# A minibinder for a Nitrospirota glutaredoxin family protein

The starting design is a helical minibinder of 93 residues, set against a glutaredoxin family protein from Nitrospirota. All structures and binding effects described here come from computation, not from experiment.

Target sequence: MVLRRKRVVRVTFYLKEGCWICDATQEMINGLMVKYDLKVTKVHIDSSDELYEMYRFDIPVLEFRDGSTLHGHIRKKDLLKKFEENKE

Starting design: SLGMIFNGMKKIVAKTVEKLEKLNKEEQKAEIVKVAKEIYEKFGLPPEDAGDLLFAVGKELVKEFPEKSQLINLFLHYADEYLNMVAEAEANQ

Predicted complex (target, then binder):
Amino acid sequence: MVLRRKRVVRVTFYLKEGCWICDATQEMINGLMVKYDLKVTKVHIDSSDELYEMYRFDIPVLEFRDGSTLHGHIRKKDLLKKFEENKE
Amino acid sequence: SLGMIFNGMKKIVAKTVEKLEKLNKEEQKAEIVKVAKEIYEKFGLPPEDAGDLLFAVGKELVKEFPEKSQLINLFLHYADEYLNMVAEAEANQ
Repeated sequence: MVLRRKRVVRVTFYLKEGCWICDATQEMINGLMVKYDLKVTKVHIDSSDELYEMYRFDIPVLEFRDGSTLHGHIRKKDLLKKFEENKE
Repeated sequence: SLGMIFNGMKKIVAKTVEKLEKLNKEEQKAEIVKVAKEIYEKFGLPPEDAGDLLFAVGKELVKEFPEKSQLINLFLHYADEYLNMVAEAEANQ
């Protein structure tokens, strides 16, 4: 029996309802929770005009603790690299 | 040349996105997987290189057609999924 702690990664996920690529991105993230303890904070960009104007063409946006982001078409390999760079 | 392949991929993706606008979610995924296979077979690139080039194509298309960004990125998402599957199959064989 091997006792291991998953590495924690904190992610802010900017999205909106009806965004199919956001849904697909969420499915990919969910599949990676077996390897990482992902602390995901969702920000719905419809909640303010400012957020909507800032992000409406860029969603899904993932923002990491180091301030860097991935957006739009987020590839699994680039996501895994960000997780490794931001694990606690 | 990679420039000719880039432009060929860009035309195929743009045309497919126009078709996707008229399809439901299940039909969109099926069409994307079909077109991704056609792209892979047509251009003869290793799957990782095809994926990197499609990533660059997608960035250019989103700049040109930001209002279609969700469909462009949906295409690229499932195309990348297909190419990753191909890459894994080739590594195991």

Binder helix 4 supplies most of the interface. Its S69 hydrogen-bonds to the backbone of target F57, while Q70, L74 and H77 together cover a largely nonpolar patch made of target C19, W20, I21, A24 and M28. Binder N73 lies against target I21, G72 and H73 and hydrogen-bonds to the backbone of that histidine. Binder L76 and D80 also meet target H73, with D80 reaching target R75 too.

From binder helix 2, K25 and Q28 rest on target W20. From helix 3, F55 lies against target H73 and R75, E48 forms a salt bridge with target K77, and D52 pairs with target R75 and K77. This design is the first running best, and each mutant is built from the running best and compared with it.

1. With Q70->I and D80->W, both in helix 4, the mutant is predicted to bind far worse. It cannot be placed reliably on the target, so there are no new contacts to read. Losing an acid beside target R75 and adding a bulky ring could be costly, but the change beside target C19 and I21 may matter as much.

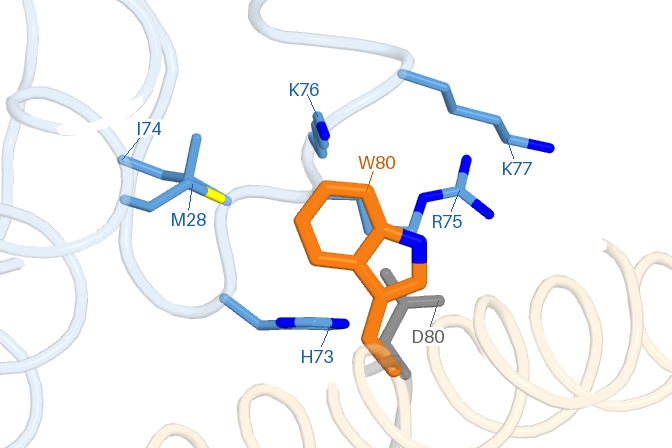
D80->W laid onto the earlier design's pose near target H73, R75 and K77, with the old side chain gray, the new one orange and target residues blue. Dashes in these pictures mark polar contacts in a single prediction; the text goes by what most predictions agree on, which may be fewer bonds.

2. K25->R with Q70->W greatly reduces predicted binding. In helix 2, arginine rests on target W20 as lysine did. The tryptophan at 70 gives up glutamine's contacts with target C19 and I21 and finds no lasting replacement. Binder Y78 gains target W20, while N73 loses target I21. The large ring may simply not fit where glutamine sat.

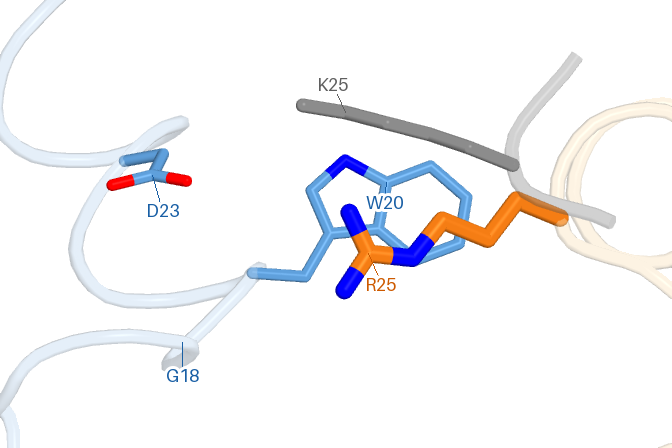
K25->R beside target G18, W20 and D23.

3. The helix 4 pair S69->L and L74->I is predicted to be strongly deleterious. No dependable bound arrangement emerges. Leucine lacks the hydroxyl that serine can offer the backbone of target F57, and isoleucine presents a different shape to target W20 and I21. Either could be responsible.

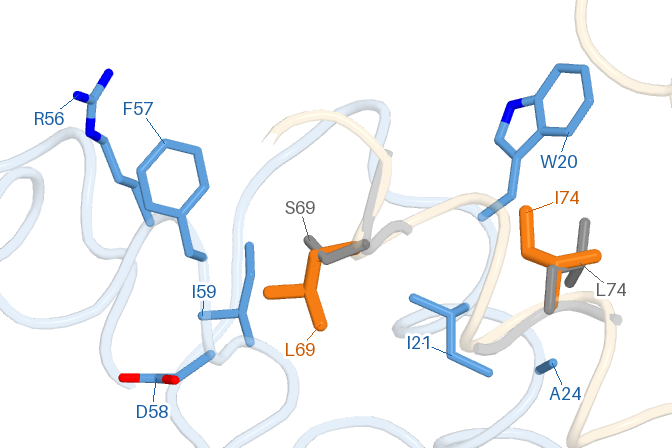
L74->I and S69->L laid onto the earlier design's pose near target W20, I21 and F57.

4. F55->Y and E67->D leave predicted binding essentially unchanged, and the starting design remains the running best. Tyrosine in helix 3 lies against target H73 and R75 just as phenylalanine does, and either acid at loop position 67 only grazes target F57. Binder N73 loses target I21 with little apparent consequence.

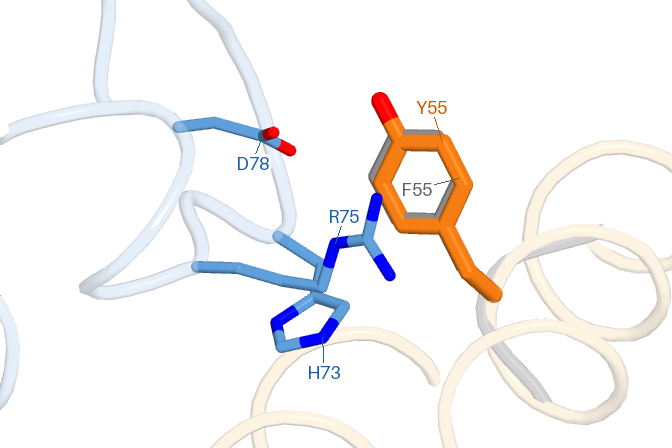
F55->Y beside target H73, R75 and D78.

5. With F55->E and N73->L, predicted affinity increases greatly, and both substitutions are carried forward. Glutamate stays against target R75 and adds a hydrogen bond to target H73; an acid plausibly suits this basic area better than an aromatic ring. Leucine keeps contact with target I21, G72 and H73 but gives up asparagine's hydrogen bond. Nearby, binder Q70 bonds to the backbone of target W20, L71 reaches that tryptophan, and the L76 backbone bonds to target H73, while Q28 leaves target W20 and Q70 leaves target I21. Neither substitution can take sole credit.

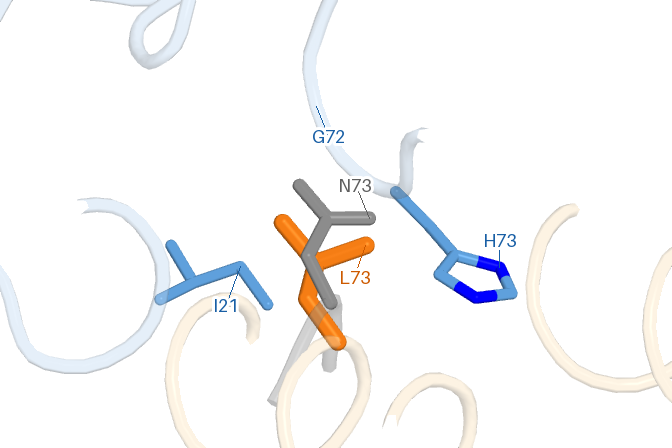
N73->L beside target I21, G72 and H73.

6. The mutant carrying E48->L and L73->Q is far inferior by the score. In helix 3, leucine removes the salt bridge to target K77 and only brushes target R75. Glutamine at 73 keeps target G72 and H73 but loses target I21. Since mutant 4 tolerates the loss of that last contact, the missing charge pair is a reasonable suspect.

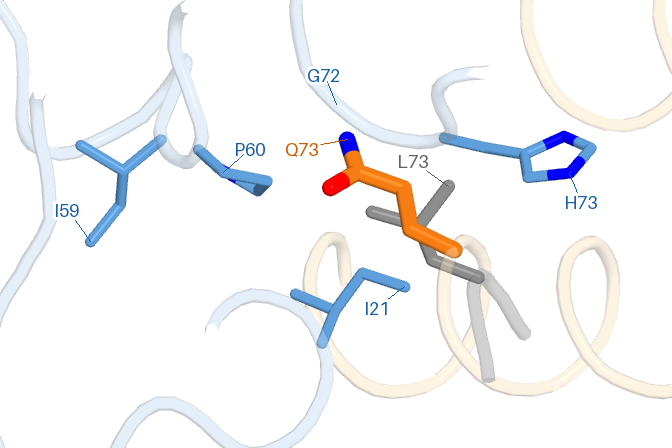
L73->Q among target I21, I59, G72 and H73.

7. L73->N with D80->E improves predicted binding, giving a new running best. Aspartate at 80 already pairs with target R75; glutamate, one carbon longer, keeps that bridge, lies along the arginine and hydrogen-bonds to target H73. The restored asparagine touches target G72 and H73, though not I21. Binder Q28, S69 and Q70 recover their starting contacts, and those that Q70, L71 and L76 gained in mutant 5 disappear. Extra reach at 80 is a plausible explanation, and leucine at 73 proves dispensable in this combination.

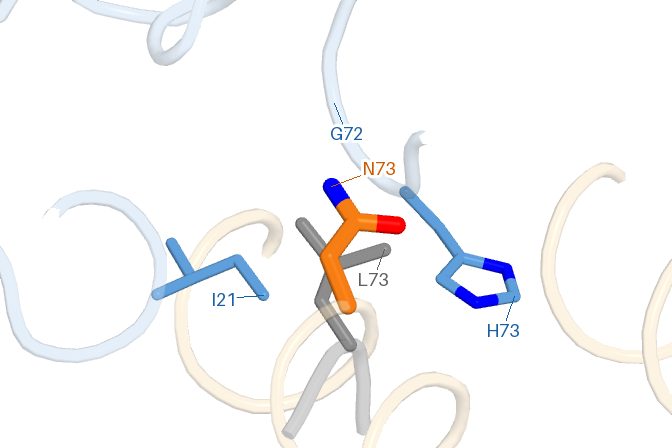
L73->N beside target I21, G72 and H73.

8. E21->K and Q70->E are together predicted to be beneficial, and both join the running best. Position 21, in helix 1, has no persistent contact with the target before or after. Glutamate at 70 preserves glutamine's packing against target C19 and I21 and adds a salt bridge to target K16. Adding a complementary charge while keeping the shape probably helps, although an indirect effect of binder K21 cannot be excluded.

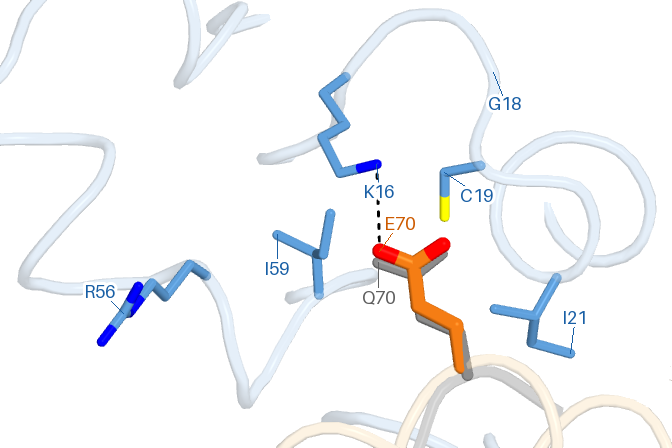
Q70->E near target K16, C19 and I21.

9. With A50->L and L74->V, predicted affinity decreases sharply. Neither residue at 50, in helix 3, holds a target contact. Valine at 74 still meets target W20 but, being shorter, no longer reaches target I21. Two salt bridges of the running best vanish, binder K25 to target D23 and binder E70 to target K16, and E70 also leaves target C19. New hydrogen bonds from binder K59 and E70 to the target backbone apparently do not compensate.

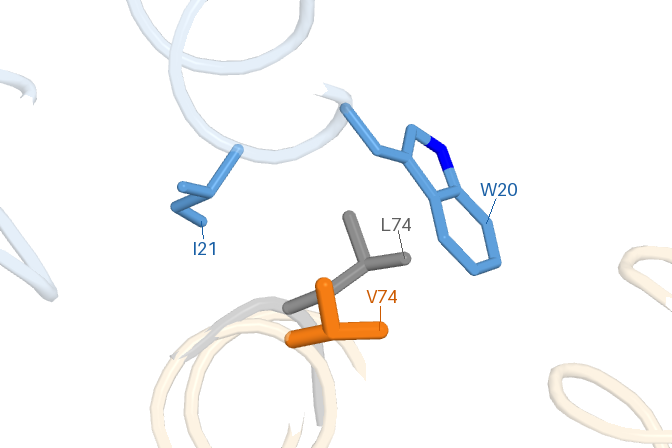
L74->V beside target W20 and I21.

10. The E55->V and H77->M mutant is predicted to bind much worse. Valine stays against target R75 but cannot hydrogen-bond to target H73. In helix 4, the histidine ring sat against target I21 and A24, whereas flexible methionine only skims them and target H73. The salt bridges from binder K25 and E70 go too, as does the contact of Q28 with target W20, suggesting a wider loosening.

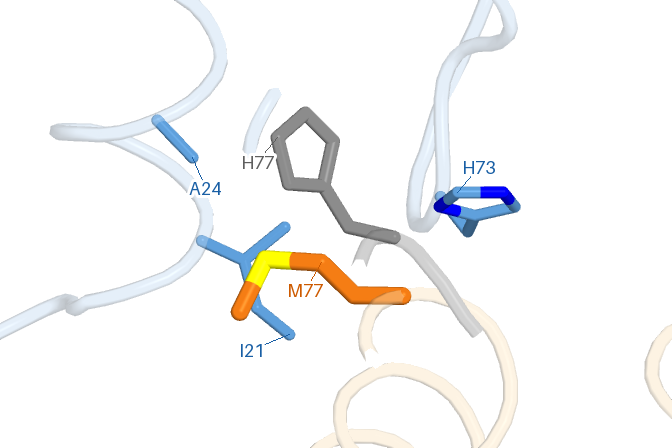
H77->M near target I21, A24 and H73.

11. L76->Q with H77->Y is inferior by the score. Glutamine lies against target H73 as leucine did, and tyrosine keeps target I21 and A24 while adding H73. The contacts do not explain the decline: touching more of the target does not guarantee a better design.

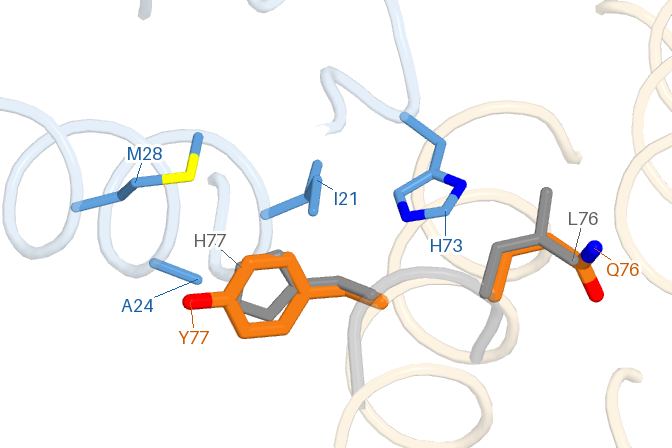
H77->Y and L76->Q near target I21, A24, M28 and H73.

12. N24->V and L74->V reduce predicted binding. Loop position 24 loses its faint contact with target W20, and valine at 74 again falls short of target I21. Binder K59 gains bonds to the target backbone and H77 reaches target W20, but Q28 leaves that tryptophan and the K25 and E70 salt bridges break. Seeing a similar pattern with two different partner substitutions points toward the valine at 74.

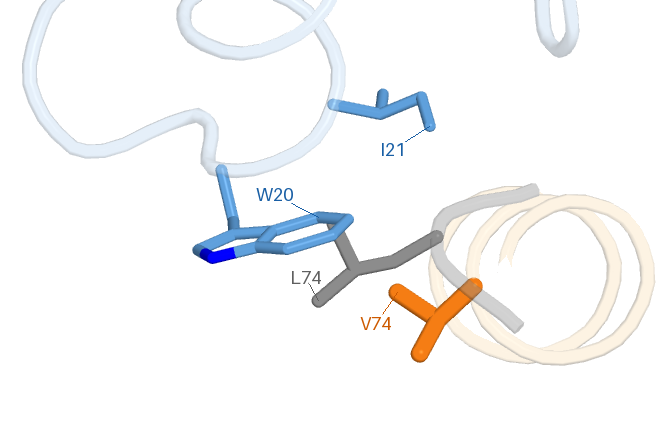
L74->V with target W20 and I21.

13. Combining L74->I with E80->D is predicted to be highly deleterious. Aspartate keeps the salt bridge to target R75 but loses the packing along it and the hydrogen bond to target H73, reversing the contact gains at 80 in mutant 7. Isoleucine still touches target W20 and I21. Even so, binder K25 and E70 lose their salt bridges and E70 leaves target C19, while K59 and E70 bond to the target backbone. Both substitutions may contribute.

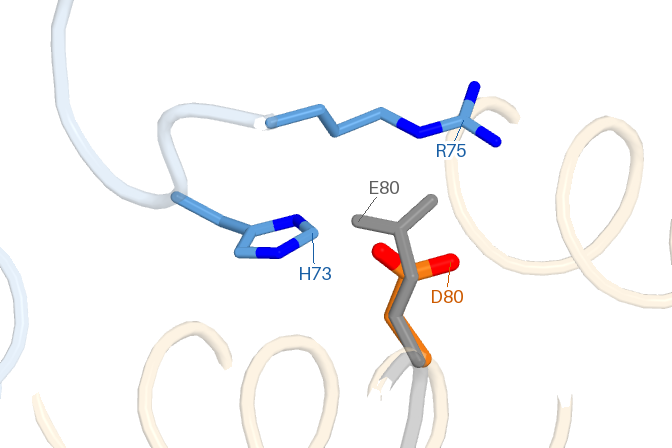
E80->D beside target H73 and R75.

14. With L74->I and Y78->E, predicted affinity decreases. Isoleucine retains target W20 and I21, and position 78 in helix 4 trades a glancing contact with target A24 for packing against target W20. Once more the binder's K25 and E70 salt bridges disappear, along with E70's contact with target C19. Isoleucine and valine both branch close to the backbone, which may change how the helix seats.

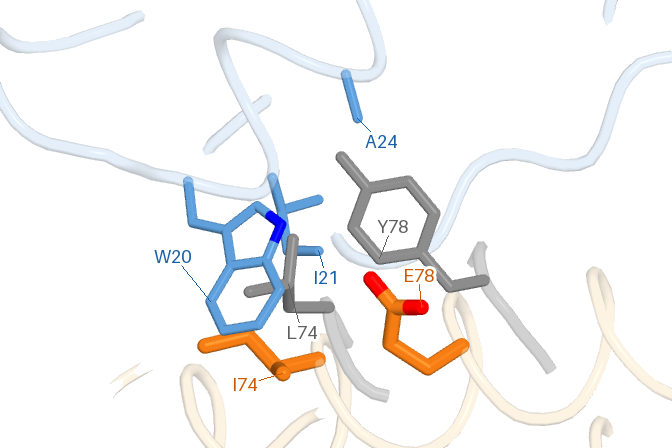
L74->I and Y78->E near target W20, I21 and A24.

15. E70->S with L76->A is far inferior by the score. Serine loses the salt bridge to target K16 and the contact with target C19, and scarcely reaches target I21. Alanine still touches target H73, though it has less surface to offer. Shortening both side chains probably sacrifices packing as well as charge pairing.

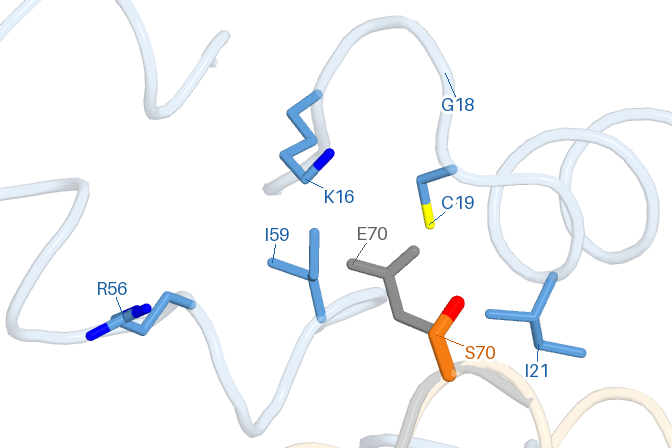
E70->S near target K16, C19 and I21.

16. The K25->R and S69->D mutant is predicted to bind worse. Arginine reproduces lysine's contact with target W20 and its salt bridge to target D23. Aspartate rests against target F57 without serine's hydrogen bond to the backbone. That lost bond seems the likelier cause, and a contact gained between binder N73 and target I21 does not rescue the mutant.

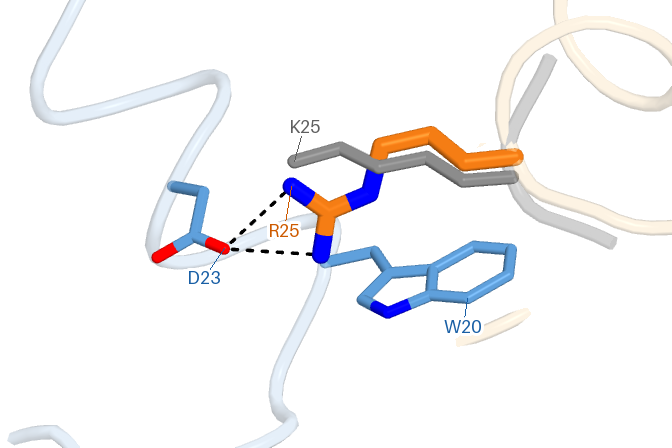
K25->R beside target W20 and D23.

17. E55->T with L76->Q is predicted to be about neutral, so neither is kept. Threonine stays against target R75 but loses the hydrogen bond to target H73, while residue 76 still lies on that histidine and now bonds to it through the binder backbone. The effects may cancel, or both positions may be tolerant. Tolerance would point to the H77 substitutions as the trouble in mutants 10 and 11.

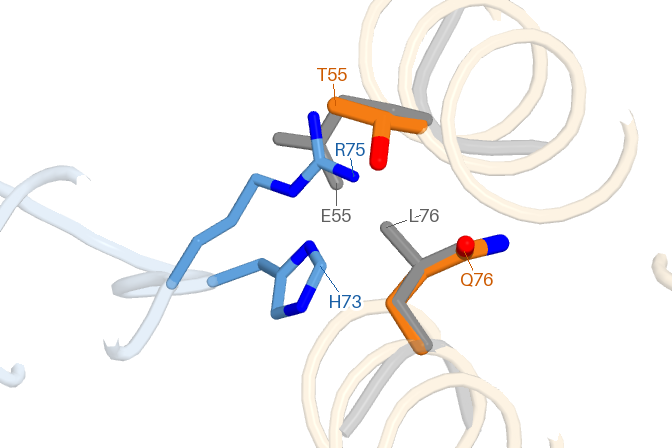
E55->T and L76->Q beside target H73 and R75.

18. With S69->W and E80->M, predicted binding is greatly reduced, and the complex has no trustworthy pose. Tryptophan puts a large ring where serine approached the backbone of target F57. Methionine lacks the carboxylate with which glutamate engaged target H73 and R75. The pair probably weakens attachment at two separate points along helix 4.

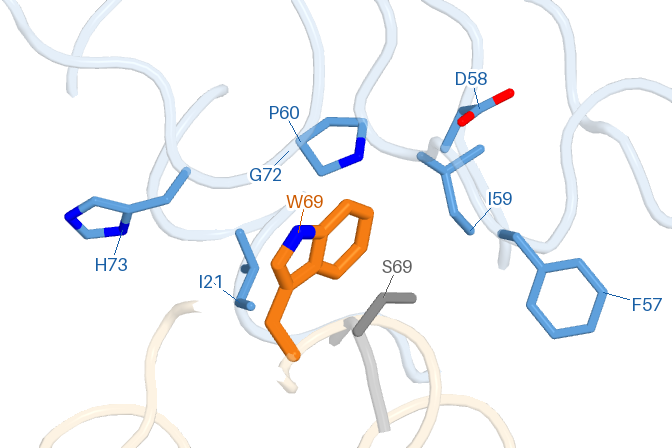
S69->W among target I21, F57, I59 and H73.

19. The P66->I and E70->L mutant is predicted to bind far worse, and its placement is again too uncertain to assign contacts. Proline rested against target F57 and may have stiffened the loop before helix 4. Leucine cannot replace glutamate's salt bridge to target K16. The two effects cannot be separated.

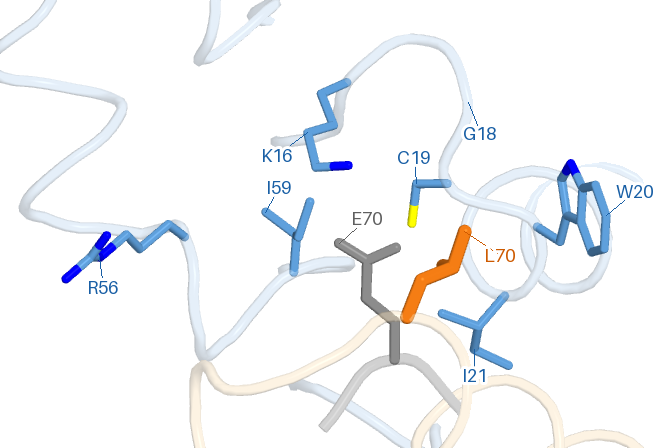
E70->L laid onto the earlier design's pose near target K16, C19 and I21.

The best design overall is mutant 8, which has a confidently modelled interface and is predicted to bind far better than the start. It carries E21->K, F55->E, Q70->E and D80->E, with position 73 back at its original asparagine.

Final design: SLGMIFNGMKKIVAKTVEKLKKLNKEEQKAEIVKVAKEIYEKFGLPPEDAGDLLEAVGKELVKEFPEKSELINLFLHYAEEYLNMVAEAEANQ

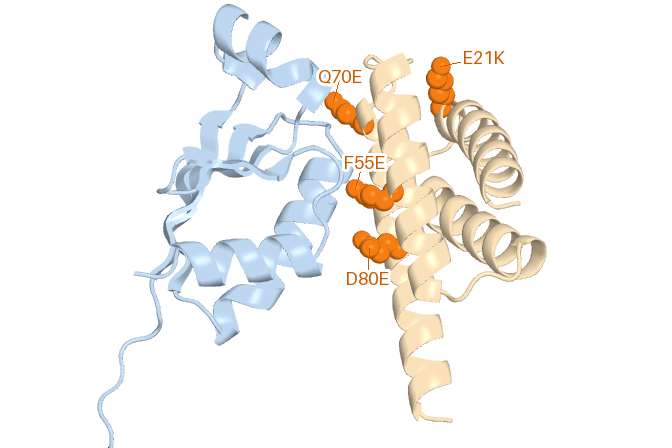
The whole final complex, with the target pale blue, the binder pale orange and the side chains that differ from the start as orange spheres.

The predictions favor a binder that fits closely over target W20 and I21 and offers acids to the basic residues on either side. Because the substitutions come in pairs, preferences at single positions remain inferences. At the center, they favor leucine at binder position 74 and histidine at 77. Around these, they favor glutamate at 70 for target K16 and at 80 for target H73 and R75, with binder D52 pairing with target R75 and K77. Glutamate also suits position 55, although threonine there is tolerated alongside glutamine in place of L76.

The supporting contacts call for small polar side chains near the target backbone: in the final model, binder S69 bonds to target F57 and N73 to target H73, though leucine is also workable at 73. Binder P66 rests on target F57, and K25 and Q28 cover target W20, with K25 also bridging to target D23.

The predictions argue against valine or isoleucine at 74, methionine or tyrosine at 77, larger residues at 69, hydrophobic replacements at 48, 70 or 80, and shortening the glutamates at 70 and 80. They favor keeping the central packing intact and surrounding it with acids long enough to reach their partners.